# Editing a minibinder against adenylyl-sulfate kinase

The target is adenylyl-sulfate kinase from Petrosaviidae.

Target sequence: MSNIGKSTNILWHNCLIGQSDRQKLLGQKGCVVWITGLSGSGKSTLACALSRELHCRGHLTYVLDGDNLRHGLNRDLSFKAEDRAENIRRVGEVAKLFADAGVICIASLISPYRRDRDACRALLPHSNFIELVILKAYTSLHVQERLKVSLELMIHTNHQLMVR

Starting binder: MSREELLAKLKKLLKKYVDDELADEVAENIKNGKSKAFDLDIPELPDEIEDTLKKLNNGDDSSSSGIAILIDPDGKIRIVVIPVESN

Predicted structure:
């Protein structure tokens, strides 16, 4: 059987139910919260804490953890540079789908290069992308709480613009 | 190379993009570990500033402030300085 190669001439199919309909059903605006930092920076702990807080407020969230995804979706990817970039691209595409579904998607991963993060931001219409770059590893609950509150306020401002 | 030299470099770099008062305030809050957030009116954070902020965080000085960069849905950049406190 011949190798078909990459597909060309693929048309986009539209469905009657779109993002605005899903957001009305859920009563919330989908967005991506992209948390990046080095290993041990506390990004996963922050992501889970933010998810818990939003859930308690009645919001549907989903955490995408870069390490967790390497056990499934990204299990084929090594840690070499090109595979790290592919990891980030895949996470961005999944986050886009969650946001399009009306979910608050919290992505926690190592994504040190701005060009990769900007490519992910560009996937979402209307700039539904909040980004936190953690520059220092932290262990303090005070630091974690301050960062969580900053993200919550920014999400709340974005949520205030929702059609409900 | 030294923390003081990195802070002086950061201040000089920031003054290329924001007013002198804001640049001085950011550097002073990083130096003293005072908790504050600074909205930068720039379209993106220049790499040399981000690199300098990373170097300020890579020291073995566990008493240095936490620094994070928050970017809102409109692309507006906020530097968040968080004191190293135990409570």
């Amino acid at each position: 059987m011949s190798n078909i190669g990459k597909s060309t001439n693929i048309l986009w199919h539209n469905c009657l139910i779109g993002q605005s309909d899903r957001q009305k059903l859920l009563g919330q605006k989908g967005c991506v919260v992209w948390i990046t930092g080095l290993s041990g920076s506390g990004k996963s702990t922050l992501a889970c804490a933010l998810s818990r807080e939003l859930h308690c407020r009645g919001h549907l969230t989903y955490v995408l953890d870069g390490d967790n995804l390497r056990h499934g979706l990204n299990r084929d990817l090594s840690f070499k540079a090109e595979d790290r970039a592919e990891n980030i691209r895949r996470v961005g595409e999944v986050a886009k789908l969650f946001a399009d579904a009306g979910v608050i998607c919290i992505a926690s991963l190592i994504s040190p290069y701005r060009r990769d993060r900007d490519a992910c931001r560009a996937l979402l219409p209307h700039s539904n992308f909040i980004e936190l770059v953690i520059l220092k590893a932290y262990t303090s609950l005070h630091v974690q709480e301050r960062l969580k509150v900053s993200l919550e306020l920014m999400i709340h401002t974005n949520h205030q613009l929702m059609v409900r | 190379m030294s923390r003081e030299e990195l802070l002086a470099k950061l201040k000089k770099l920031l003054k290329k993009y924001v007013d002198d008062e804001l640049a001085d305030e950011v550097a002073e809050n990083i130096k003293n570990g005072k908790s504050k957030a600074f909205d930068l009116d720039i379209p993106e954070l220049p790499d040399e500033i981000e690199d300098t902020l990373k170097k300020l965080n890579n020291g073995d000085d566990s008493s240095s402030s936490g620094i994070a960069i928050l970017i809102d849905p409109d692309g507006k950049i906020r530097i968040v300085v968080i004191p190293v406190e135990s409570n």

All structures and binding effects here are computed predictions, not measurements.

## Mutant 1

Q: Binder Ile71 pairs its backbone with target Glu131 and rests against it. What does Ile71 to Leu do?

A: The modelled interface deteriorates, and no reliable pose emerges. Isoleucine's branching near the backbone probably suits this strand better.

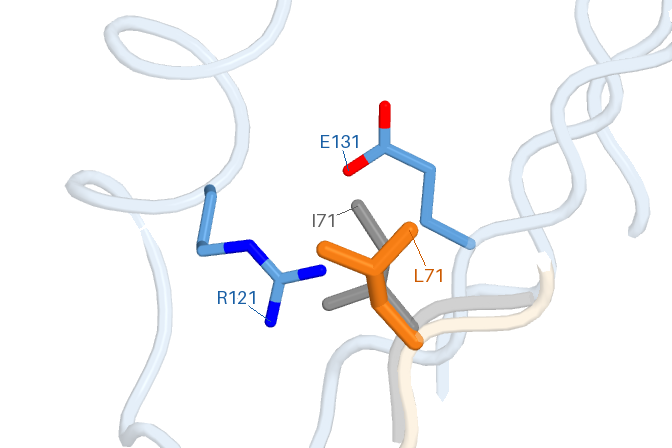
Ile71 to Leu near target Arg121 and Glu131, with the old side chain gray, the new orange and target residues blue. Here and below, any dashes link polar atoms that lie close in one sampled model; the text follows the consensus of the predictions, so the two can differ.

## Mutant 2

Q: Loop residue Pro73 nestles against target Ser127, Ile130 and Asn158. How does Pro73 to Ile fare?

A: The modelled interface deteriorates sharply, leaving the binder's placement uncertain. Proline's ring may hold this loop in shape.

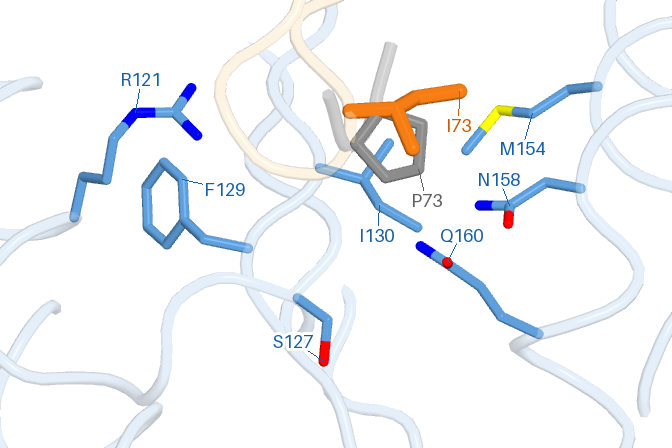
Pro73 to Ile near target Ser127, Ile130 and Asn158.

## Mutant 3

Q: In the binder's third strand, Gly75 grazes target Arg121, and Val80 grazes target Leu147. What about Gly75 to Lys with Val80 to Lys?

A: A large deterioration follows, with no dependable pose. Target arginines may repel the added positive charges, though either edit could be responsible.

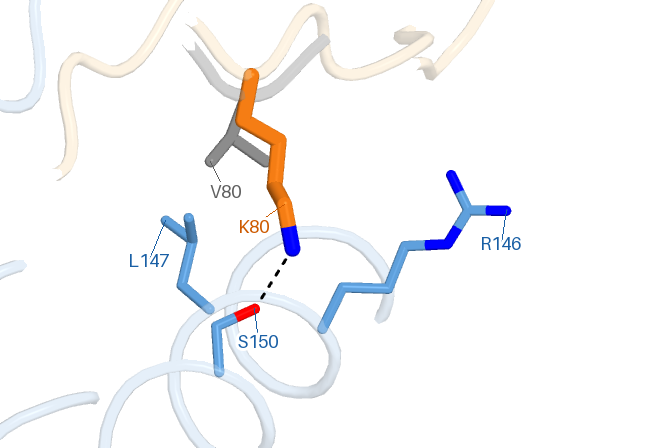
Val80 to Lys near target Arg146, Leu147 and Ser150.

## Mutant 4

Q: Binder Asn57 touches target Leu135 and Lys136, while the second strand's Leu70 meets target Leu132, Leu151 and Met154. What follows Asn57 to Leu plus Leu70 to Tyr?

A: The modelled interface deteriorates badly, and the binder cannot be placed confidently. Tyrosine may crowd the hydrophobic patch, but neither edit is tested alone.

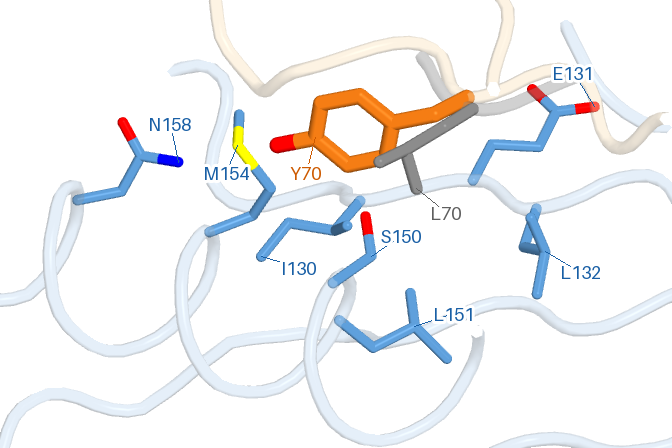
Leu70 to Tyr near target Leu132, Leu151 and Met154.

## Mutant 5

Q: Val84, in the binder's last loop, brushes target Lys136. What does Val84 to Pro do?

A: The modelled interface improves greatly, making this the best design so far. Pro84 only skims target His142, but its neighbours Pro83 and Glu85 now engage that histidine, and binder Ala68 meets target Leu147. Some contacts elsewhere disappear. Proline plausibly stiffens the loop in a useful shape.

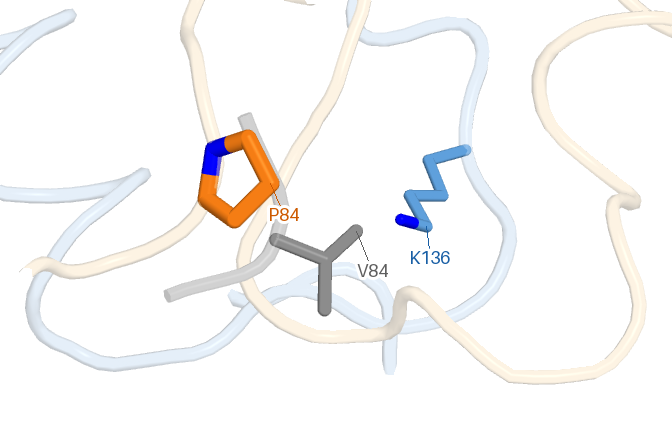
Val84 to Pro near target Lys136.

## Mutant 6

Q: Binder Leu70 now lies against target Leu132, Ser150 and Met154. How does Leu70 to Asn compare?

A: The modelled interface deteriorates. Asn70 hydrogen-bonds to target Ser150 but loses target Leu132, suggesting that a polar bond cannot replace hydrophobic packing here.

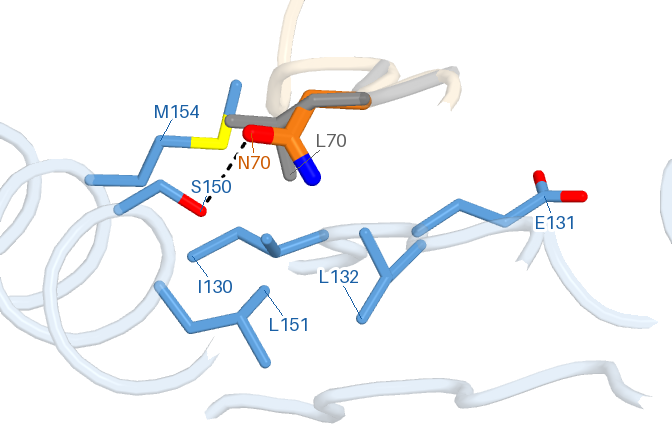
Leu70 to Asn near target Leu132, Ser150 and Met154.

## Mutant 7

Q: Binder Lys12 has no steady target contact, and Val80 lightly touches target Leu147 and Ser150. What about Lys12 to Glu with Val80 to Glu?

A: The modelled interface holds about level, so neither edit stays. Glu80 gains a salt bridge to target Arg146 and a hydrogen bond to target Ser150, perhaps offset by lost packing at binder Ile82.

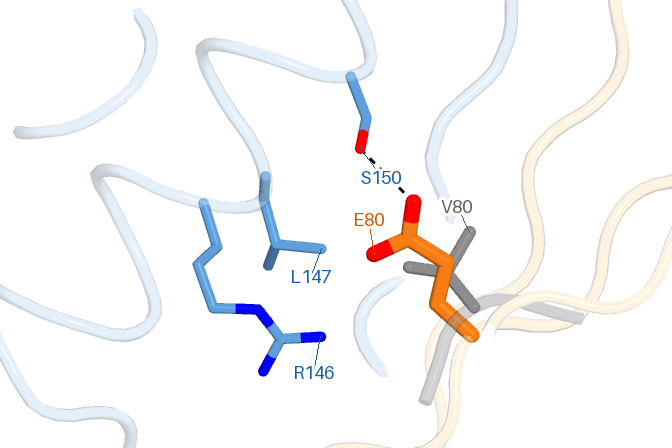
Val80 to Glu near target Arg146, Leu147 and Ser150.

## Mutant 8

Q: Binder Ala68 contacts target Leu147, and Leu70 covers target Leu132, Ser150 and Met154. What comes of Ala68 to Asp plus Leu70 to Arg?

A: The modelled interface deteriorates steeply, with no trustworthy pose. Burying charge against this largely hydrophobic surface is the likely cost.

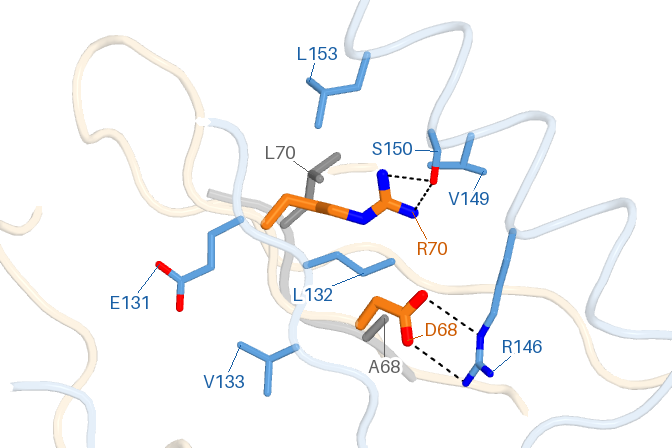
Ala68 to Asp and Leu70 to Arg near target Leu132, Arg146 and Ser150.

## Mutant 9

Q: On the binder's third helix, Asp47 forms a salt bridge with target Arg114, and Asn57 touches target Lys136. How do Asp47 to Glu and Asn57 to Ala fare?

A: Together they improve the modelled interface, and both carry forward. Glu47 loses the bridge, but Ala57 adds packing with target Leu135 and a backbone hydrogen bond to target Lys136. Binder Asn58 now bonds to the target backbone at Leu135 and Ala137. Small, helix-friendly alanine may let the helix settle closer.

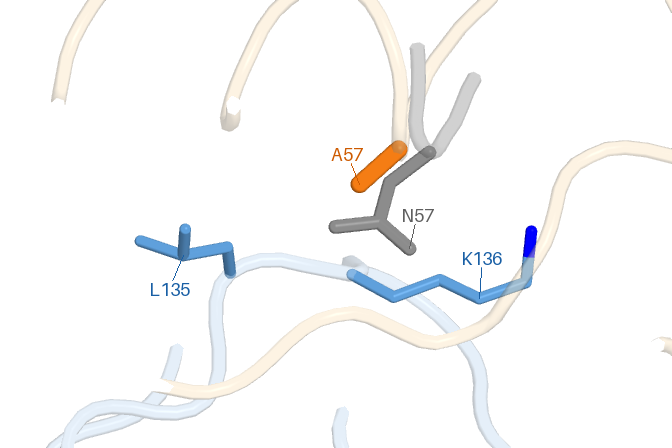
Asn57 to Ala near target Leu135 and Lys136.

## Mutant 10

Q: Binder Leu45 hydrogen-bonds through its backbone to target Arg114, while Glu47 has no steady partner. What follows Leu45 to Phe with Glu47 to Lys?

A: The modelled interface deteriorates markedly. The backbone bond survives, but binder Glu44 and Glu50 lose their salt bridges to target Arg114. Lysine's charge or phenylalanine's bulk could be disturbing this acidic stretch.

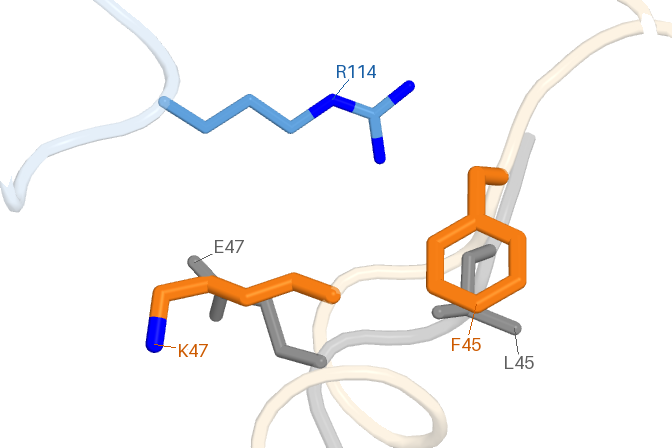
Leu45 to Phe and Glu47 to Lys near target Arg114.

## Mutant 11

Q: Binder Asn58 bonds to target Leu135 and Ala137, and Leu70 sits against target Leu132, Ser150 and Met154. What about Asn58 to His plus Leu70 to Ile?

A: The pair brings a large deterioration, despite new loop contacts. His58 keeps only the bond to target Leu135, and Ile70 loses target Ser150. Exact side-chain shape seems to matter at one or both positions.

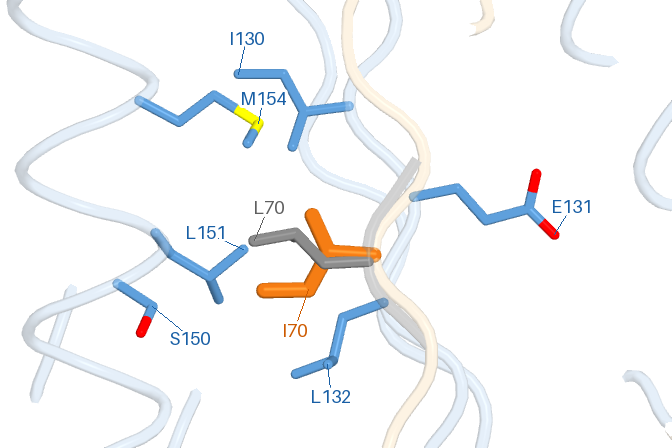
Leu70 to Ile near target Leu132, Ser150 and Met154.

## Mutant 12

Q: Binder Lys54 grazes target Leu135, and Ala57 engages target Leu135 and Lys136. What do Lys54 to Asn and Ala57 to Asn do?

A: The modelled interface deteriorates heavily. Asn57 loses target Lys136, while binder Leu53 and Asn58 let go of target Leu135. Asparagine favors helices less than either old residue, which may unsettle this one.

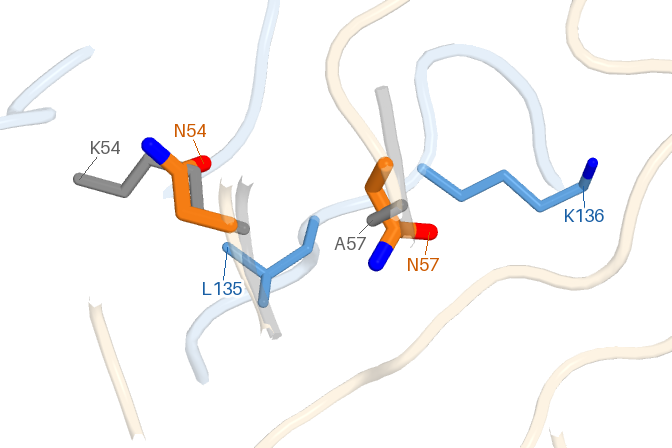
Lys54 to Asn and Ala57 to Asn near target Leu135 and Lys136, with the old binder laid onto the new pose.

## Mutant 13

Q: Binder Ser35 hydrogen-bonds to target Arg146, and Ile67 pairs backbones with target Leu135. How does Ser35 to Trp with Ile67 to Tyr compare?

A: The modelled interface deteriorates. Trp35 trades its hydrogen bond for packing. Tyr67 keeps the pairing and reaches target Lys136, but binder Leu53 and Ala57 lose contacts, so the ring may crowd the helix.

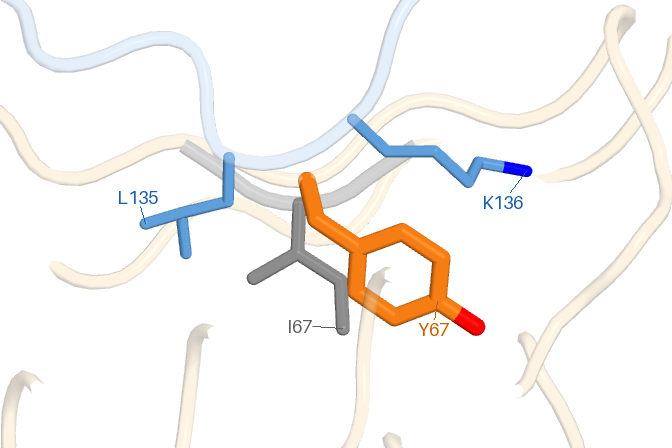
Ile67 to Tyr near target Leu135 and Lys136.

## Mutant 14

Q: Binder Glu47 lacks a steady contact, while Glu50 forms a salt bridge with target Arg114. What comes of Glu47 to Trp plus Glu50 to Val?

A: The modelled interface is about as good as before, and the edits are dropped. Neither new residue holds onto the target, suggesting that this bridge is dispensable.

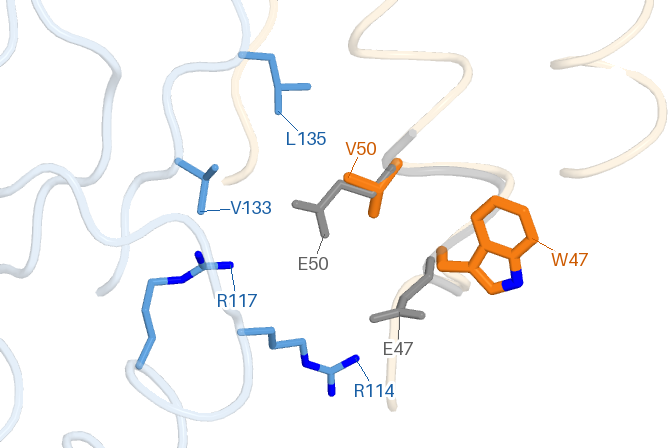
Glu47 to Trp and Glu50 to Val near target Arg114 and Arg117.

## Mutant 15

Q: Binder Lys54 skims target Leu135, and Pro83 brushes target His142. What about Lys54 to Ala with Pro83 to Asn?

A: The modelled interface improves, and both edits stay. Ala54 rests against target Leu135, Asn83's backbone bonds to target His142, and binder Asp60 and Ser62 gain backbone bonds to target Lys136. A snugger helix, an adjusted loop or both could explain the gain.

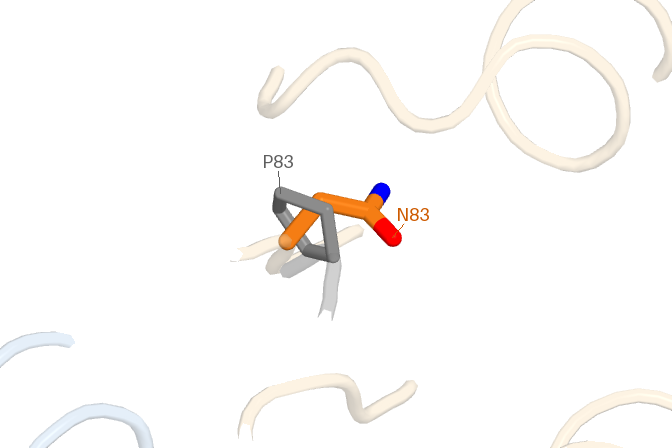
Pro83 to Asn, with no target residue close enough to draw.

## What the predictions favor

Mutant 15 is the best overall, with a modelled interface greatly improved over the start. It carries Asp47 to Glu, Lys54 to Ala, Asn57 to Ala, Pro83 to Asn and Val84 to Pro.

Final binder: MSREELLAKLKKLLKKYVDDELADEVAENIKNGKSKAFDLDIPELPEEIEDTLAKLANGDDSSSSGIAILIDPDGKIRIVVINPESN

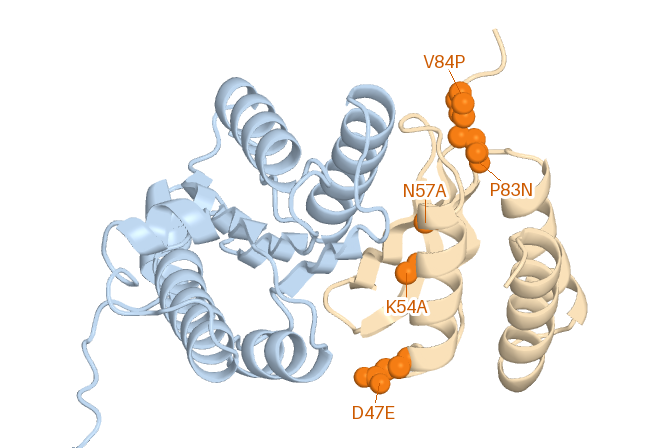
The final complex, with the target pale blue, the binder pale orange and changed side chains as orange spheres.

The predictions favor a binder strand whose Ile67, Ile69 and Ile71 pair with target Leu135, Val133 and Glu131. Between them, binder Ala68 and Leu70 supply modestly sized hydrophobic side chains. Proline is favored at binder positions 73 and 84, each supported by a single edit.

On the binder's helix, the preference is for alanine at 54 and 57, facing target Leu135, and asparagine at 58 to bond with the target backbone, though this evidence comes from paired edits.

The predictions discourage polar side chains at binder position 70 and, less certainly, charge at 68, aromatic bulk at 67 or 70, and lysines near target arginines. Close packing and backbone hydrogen bonds appear to count for more than any single salt bridge.